# Mutating a minibinder against a Natrinema dehydrogenase

The target is a dehydrogenase from Natrinema.

Target sequence: MTIIARFEVIPVHDGSLSEDIAQAIDALDEFDISYKMTATDTVIEANDVDEVFEAIQAAHNAVEADRIITSVEVDDQGSDQHAEDRVKSVASVLGRDPEKNM

Starting minibinder: MEKEVLFYVEFSNGPVIIFVKDEEEINKAADLAFKLAEKHFAERKEEGFNSTANIEMISLGDGKLLISVTFEDEKKQ

Structure prediction before any mutation:
């Protein structure tokens, strides 16, 4: 069964957040998951919901800040469909890639 | 510390403040918060909901750690 999740770790401090976010993403590599960072969040694909939460916890703990907000949304529709297959399924219905380059 | 974090299972009522001595205890608190979120997700999924968990951890100084775990559950259409 394929679990698709979306998460974001938001450290609150002055200065650049890029180093903190990089530490959070780097922490994901120890887990049996696939992930891709977007401009707004990180998408995870895994076969076990426990692994998803353990990975996101590791990402959260990798950030050193006085205030951290971590958001997790899990989409567990009970299928073996990968995240990319969901996009391909929509593209098939649409008759084109679901994107627009300006 | 586990017992204090477990009160968050019913935390629609707000955050808790705990005392933590070191980073190991902070990480253990985070572990419990994320495990509570996982349990909530599993329970609500069986009831046909999608859930979003928001976990906020704030160091207040003097060994105090504020933990807030909230959920937004949406019935699947």
């Amino acid at each position: 069964m394929t679990i698709i999740a979306r998460f974001e770790v938001i450290p609150v401090h002055d200065g650049s957040l890029s180093e903190d976010i990089a530490q959070a993403i780097d922490a994901l590599d120890e887990f049996d998951i696939s992930y891709k960072m977007t401009a707004t969040d990180t998408v995870i694909e895994a076969n076990d919901v426990d692994e998803v939460f353990e990975a996101i916890q590791a990402a959260h703990n990798a950030v050193e800040a006085d205030r951290i907000i971590t958001s997790v949304e899990v989409d567990d529709q009970g299928s073996d469909q990968h995240a990319e297959d969901r996009v391909k399924s929509v593209a098939s219905v649409l008759g084109r890639d679901p994107e627009k380059n300006m | 510390m586990e017992k204090e974090v477990l009160f968050y299972v019913e935390f629609s009522n707000g955050p808790v403040i705990i005392f933590v001595k070191d980073e190991e205890e902070i990480n253990k608190a985070a572990d419990l918060a994320f495990k509570l979120a996982e349990k909530h997700f599993a329970e609500r999924k069986e009831e046909g909901f999608n859930s979003t968990a928001n976990i906020e951890m704030i160091s207040l100084g003097d060994g105090k750690l504020l933990i807030s775990v909230t959920f937004e559950d949406e019935k699947k259409q």

All structures and binding effects here were computed, and none was measured experimentally.

1. The Glu38→Leu/Ala53→Ser/Lys76→Arg variant's predicted affinity for the target fell sharply, and the starting sequence remained the working design. Glu38, on the binder's first helix, had rested against the target's Phe53 and like-charged Asp50. Ala53, on the third strand, had made a backbone hydrogen bond to target Val72, while the loop residue Lys76 only grazed the target. The variant could not be placed reliably, so no single mutation could be blamed.

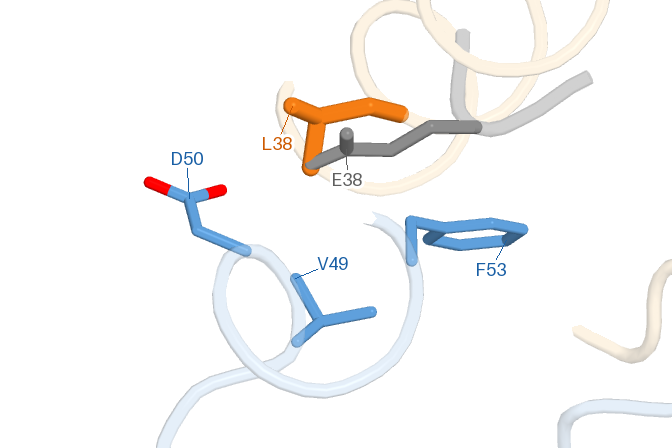
Glu38→Leu beside target Val49, Asp50 and Phe53, with the old side chain gray, the new one orange and target residues blue. Throughout, dashed lines are the polar contacts of just the one model drawn; only those that persist from model to model count as bonds in the text.

2. Given Ser59→Thr, the binder was expected to bind worse, and the mutation was dropped. This third-strand position switched its backbone partner from target Asp66 to Ile68, and threonine hydrogen-bonded to target His60. The binder's Phe34 lost contact with that histidine, so the rearrangement may have cost more than it gained.

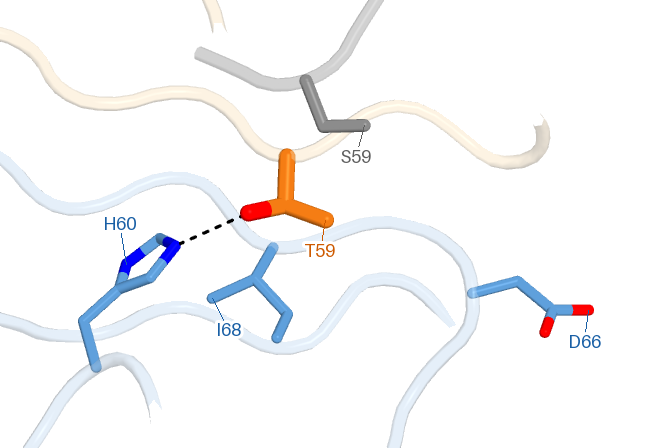
Ser59→Thr with target His60, Asp66 and Ile68, the old binder laid onto the new pose.

3. The Glu38→Gln variant, set against the working design, was a stronger predicted binder and replaced it. Glutamine is about the size of glutamate but neutral. It kept the contact with target Phe53 and hydrogen-bonded to target Asp50, where like charges had faced each other. Relieving that repulsion probably outweighed the loss of a salt bridge between binder Lys45 and target Asp76.

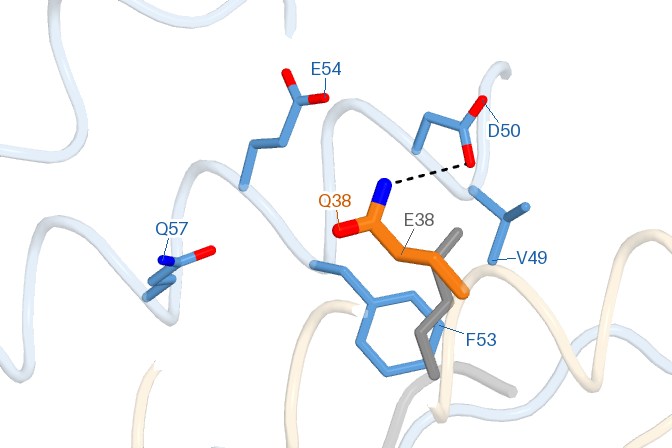
Glu38→Gln among target Val49, Asp50, Phe53, Glu54 and Gln57.

4. Ser51→Val brought a large decline in predicted affinity and was discarded. Both residues, near the start of the third strand, made a backbone hydrogen bond to target Asp76. Elsewhere, binder Phe34 lost contact with target His60 and Val72. A bulkier, nonpolar side chain may sit poorly here, though the local contacts did not explain so large a drop.

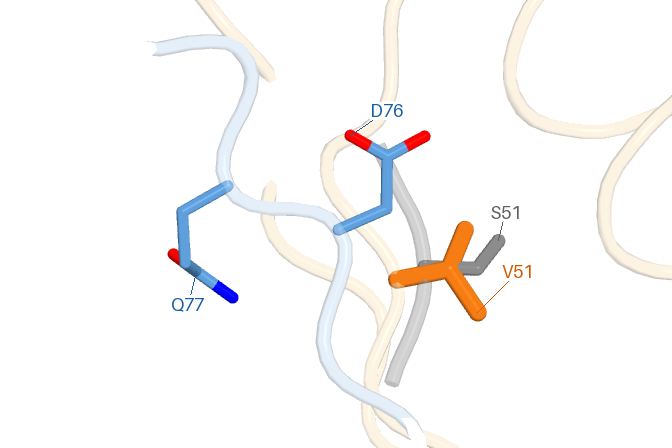
Ser51→Val near target Asp76 and Gln77.

5. The Gln38→Pro variant's modelled binding fell far short of the working design's, so glutamine stayed. No dependable binding pose emerged. Proline cannot donate glutamine's hydrogen bond to target Asp50, and it lacks the backbone NH that a helix needs, so it probably disturbed the helix facing target Phe53.

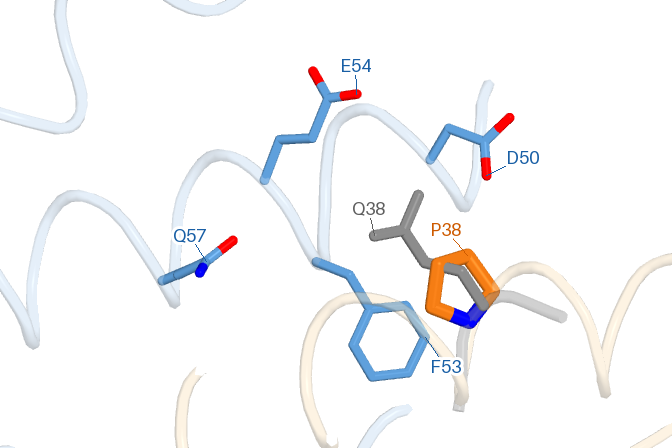
Gln38→Pro with target Asp50, Phe53, Glu54 and Gln57.

6. Next to the working design, the Ala30→Ile variant was predicted to bind far better, and it was carried forward. Alanine, on the first helix, had only brushed target His60, whereas isoleucine lay against target Gln57. The binder's Phe34 left target His60 and Val72 for Phe53, which binder Ile55 also reached. The larger side chain likely filled spare room and helped seat the helix.

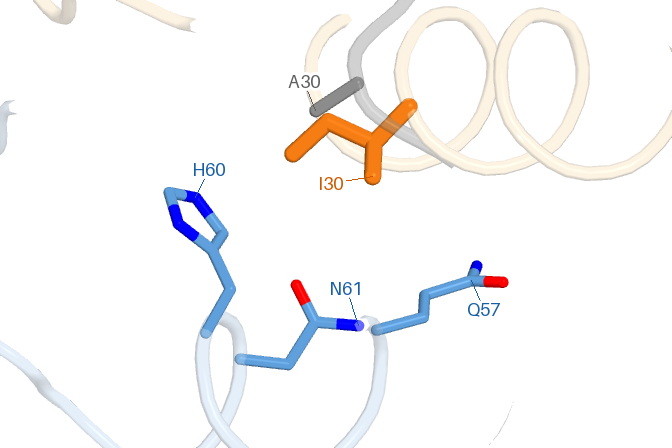
Ala30→Ile beside target Gln57, His60 and Asn61.

7. The Leu60→Glu variant's computed affinity decreased, and leucine was kept. Leucine, at the end of the third strand, had no consistent target contact. Glutamate formed a salt bridge with target Arg67, but binder Ser59 lost its contact with that arginine and binder Gln38 its hydrogen bond to target Asp50. The new charge pair apparently did not repay those losses.

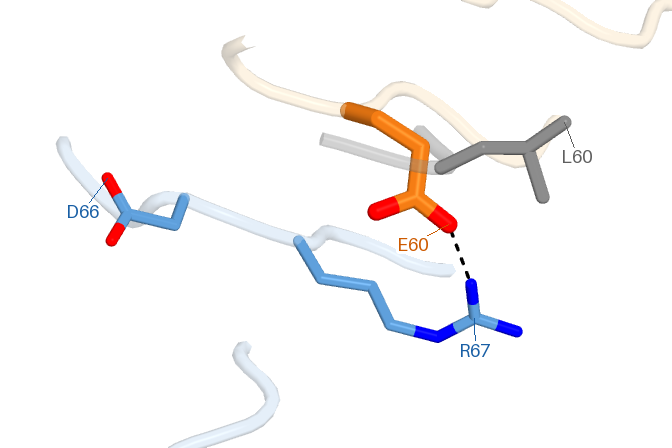
Leu60→Glu near target Asp66 and Arg67.

8. With Gln77→Asn, the binder was predicted to bind about the same, and the working design stood. Neither amide held a lasting target contact from this last position of the binder, so shortening the side chain presumably had little to act on.

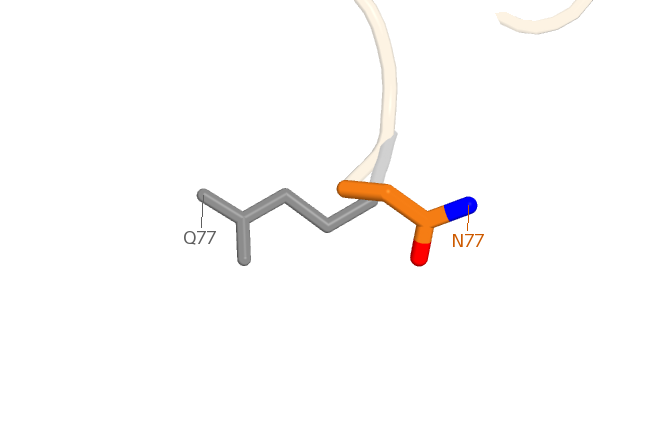
Gln77→Asn, with no target residue close enough to be drawn.

9. The Ala37→Val/Ile55→Leu/Glu56→Pro variant was a much weaker predicted binder than the working design and was set aside. In the binder, helix residue Ala37 and strand residue Ile55 had both touched target Phe53. Ile55 had also paired with target Val72, and Glu56 had hydrogen-bonded to target Ser71. The variant's pose was too uncertain to interpret. Proline in a pairing strand is a plausible culprit, but it was not tested alone.

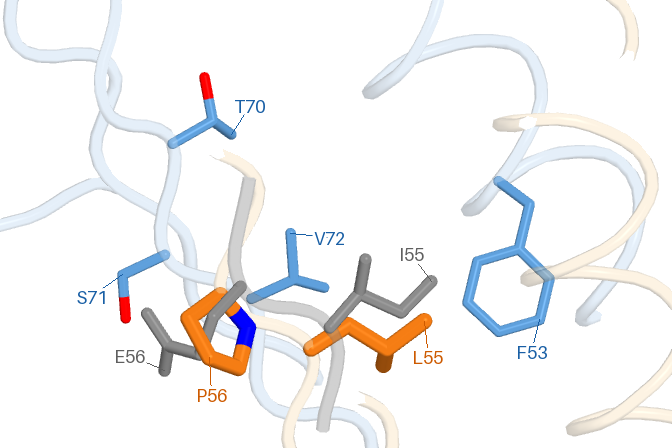
Ile55→Leu/Glu56→Pro with target Phe53, Thr70, Ser71 and Val72.

10. For Leu60→Phe, the prediction was a decline from the working design, and the mutation was not kept. The ring reached target Arg67, which leucine had not. As with glutamate, binder Ser59 lost that arginine and binder Gln38 lost its hydrogen bond to target Asp50. Such different side chains sharing these losses suggests that reaching Arg67 carried a cost elsewhere in this background.

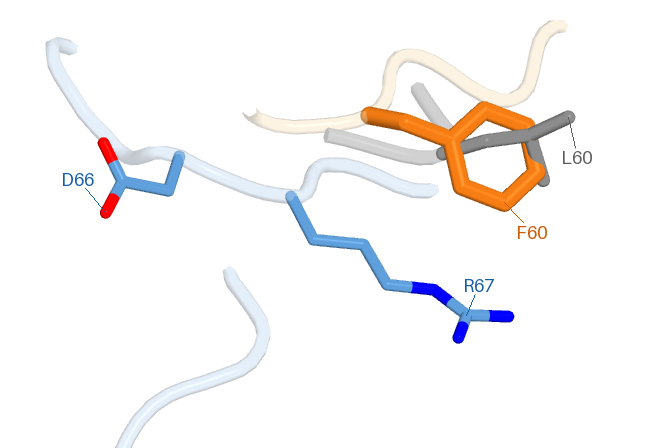
Leu60→Phe near target Asp66 and Arg67.

11. The Ser51→Tyr variant greatly underperformed the working design in predicted binding and was rejected. Tyrosine gave up serine's backbone bond to target Asp76 and lay against target Phe53 and Val74. The binder shifted, so that its Ala53 paired with target Val72 and its Ile55 with target Thr70. This was the starting design's strand alignment, two residues away from the working design's. Together with the valine result, it suggests that position 51 suits a small, polar residue.

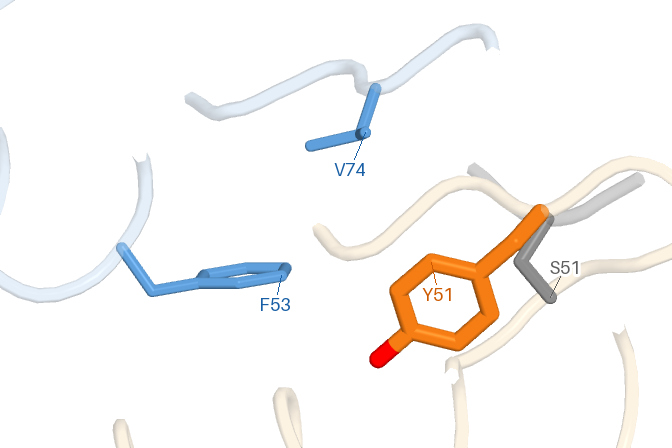
Ser51→Tyr with target Phe53 and Val74, the old binder laid onto the new pose.

12. Compared with the working design, the Gln38→Ile variant was modelled to bind far worse, so glutamine stayed. Isoleucine touched target Asp50 and Phe53 but could not hydrogen-bond to the aspartate, and binder Asp31 lost its hydrogen bond to target Gln57. A branched, nonpolar group pressed against a carboxylate was probably a poor substitute for a flexible amide.

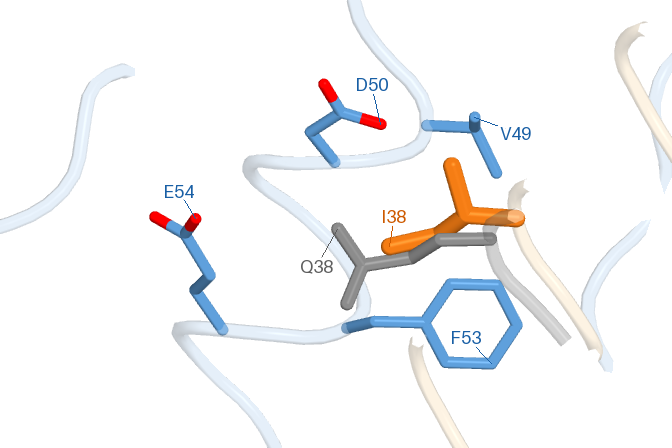
Gln38→Ile among target Val49, Asp50, Phe53 and Glu54.

13. The Met57→Gln variant's predicted affinity dropped steeply, and methionine was retained. From the third strand, methionine had nestled against target His60 and Thr70 while its backbone paired with Thr70. No trustworthy complex was obtained with glutamine. The two are similar in length, so the site may need a nonpolar side chain.

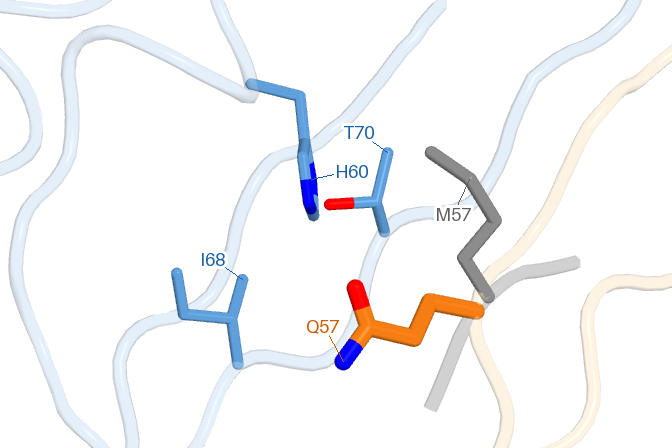
Met57→Gln with target His60, Ile68 and Thr70, the variant laid onto the earlier design's pose.

14. Given Ala42→Lys/Ser59→Gln/Leu60→Glu, the binder was expected to bind better, and this became the working design. Alanine had made no steady contact from the first helix, but Lys42 formed a salt bridge with target Asp50 as binder Gln38 lost its hydrogen bond there. Gln59 kept serine's backbone pairing with target Ile68 and added a hydrogen bond to target His60. Glu60 formed a salt bridge with target Arg67. Since Leu60→Glu alone had lowered predicted affinity, the gain presumably depended on one or both of its companions.

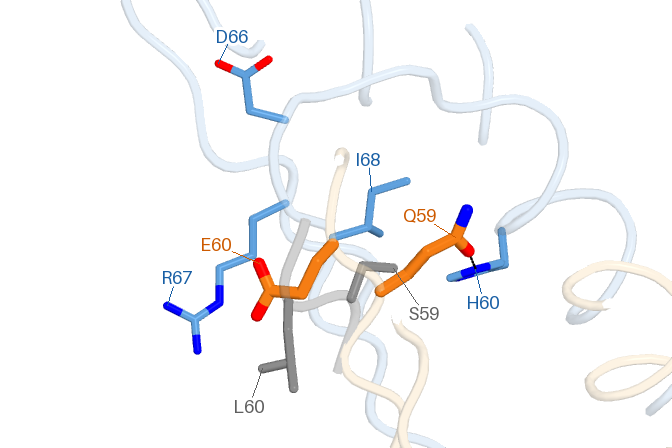
Ser59→Gln/Leu60→Glu with target His60, Asp66, Arg67 and Ile68.

15. The Ile55→Met variant, set against the working design, was a weaker predicted binder and was dropped. Methionine preserved the backbone bond and side-chain contact with target Val72 but lost target Phe53. Binder Ile30 also came away from target Gln57. Isoleucine's branched shape, well suited to a strand, seems better at touching both Val72 and Phe53.

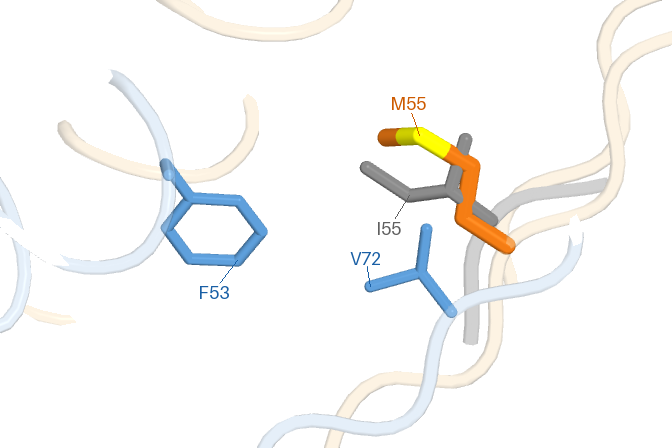
Ile55→Met with target Phe53 and Val72.

16. Gln59→Ser marked a decline in computed affinity, so glutamine stayed. Serine held the backbone bond to target Ile68 but lost the side-chain contacts with Ile68 and target His60, including the hydrogen bond. This reversion isolated Gln59 as a contributor to the working design. Threonine had also bonded to His60 in an earlier background without benefit, so glutamine's longer reach may matter as well as that bond.

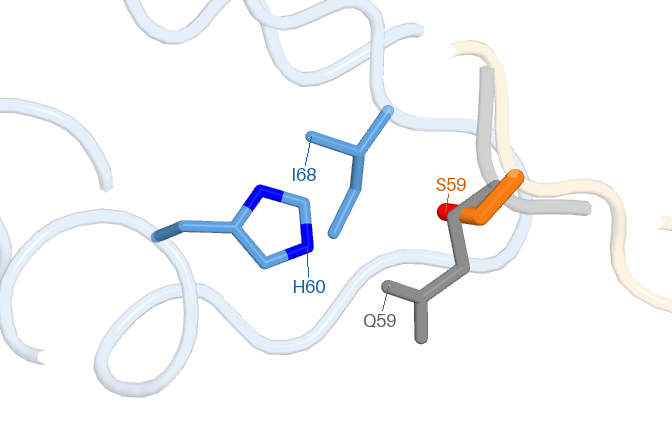
Gln59→Ser with target His60 and Ile68.

17. The Ile58→Tyr variant's predicted binding paralleled that of the working design, which was kept. From the third strand, isoleucine had only skimmed target Arg67 and Ile68, while tyrosine rested on target Ile69. Strand side chains alternate in direction, so this one likely points away from the face used by binder Met57 and Gln59, where extra contact may count for little.

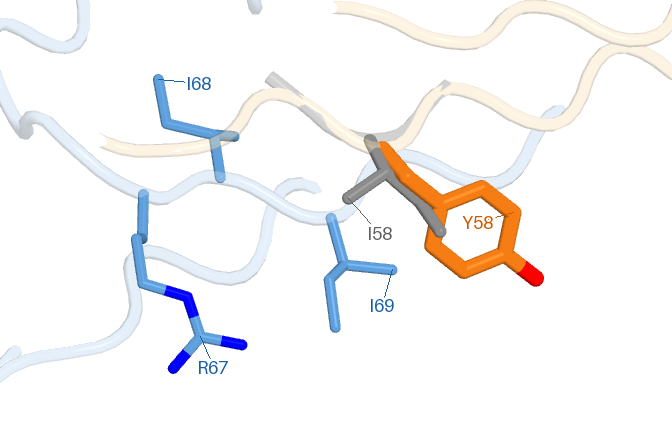
Ile58→Tyr near target Arg67, Ile68 and Ile69.

18. Next to the working design, the Lys45→Gln/Thr52→Ile/Met57→Ile variant was predicted to bind worse and was not adopted. On the binder's helix, Gln45 hydrogen-bonded to target Asp76, which lysine had only grazed. On its strand, Ile52 traded threonine's hydrogen bond to target Asp75 for contact with Asp75 and Glu73, while Ile57 kept methionine's partners, target His60 and Thr70. Binder Asn50 also lost its hydrogen bond to the backbone of target Gln77. The lost polar bonds may explain the decline, but no mutation was isolated.

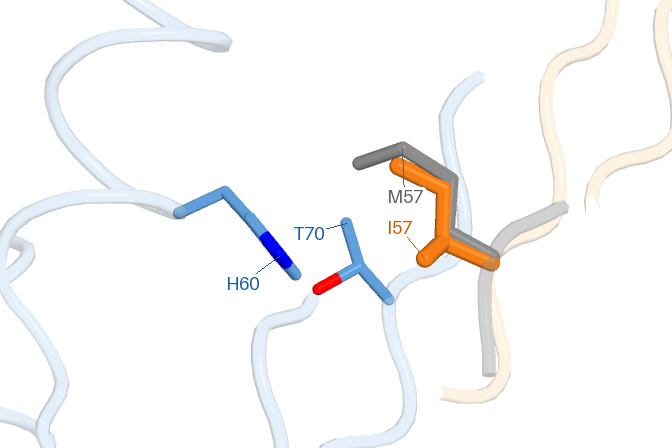
Met57→Ile with target His60 and Thr70.

The best design overall was variant 14, carrying Ala30→Ile/Glu38→Gln/Ala42→Lys/Ser59→Gln/Leu60→Glu. It was predicted to bind far better than the starting design, with a confidently modelled interface.

Final minibinder: MEKEVLFYVEFSNGPVIIFVKDEEEINKAIDLAFKLAQKHFKERKEEGFNSTANIEMIQEGDGKLLISVTFEDEKKQ

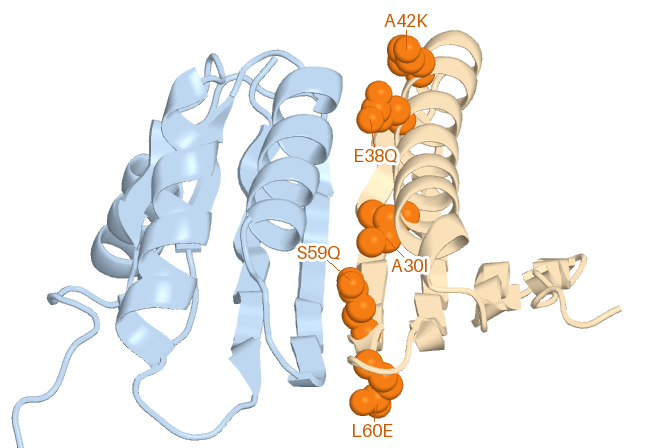
The whole final complex, with the target pale blue, the binder pale orange and side chains that differ from the start as orange spheres.

The predictions favor a binder that pairs a strand with the target's strand from Asp66 to Asp76 and lays a helix against the target's helix from Val49 to His60. On the binder's helix, they favor isoleucine at 30 against target Gln57, while Phe34, Ala37 and Phe41 cover target Phe53. Near target Asp50, they favor a neutral amide at 38. Lys42 offers that aspartate an opposite charge, though it was never tested alone.

On the binder's strand, the predictions favor a small serine at 51, a branched isoleucine at 55, a nonpolar methionine at 57 and a long, polar glutamine at 59 to reach target His60. Glu60 can pair with target Arg67, but appeared in an improved design only alongside Lys42 and Gln59. Binder positions 58 and 77 tolerated the mutations tried. The predictions argue against glutamate, isoleucine or proline at 38, added bulk at 51 and glutamine at 57, and against assuming that any new contact is worth what it displaces.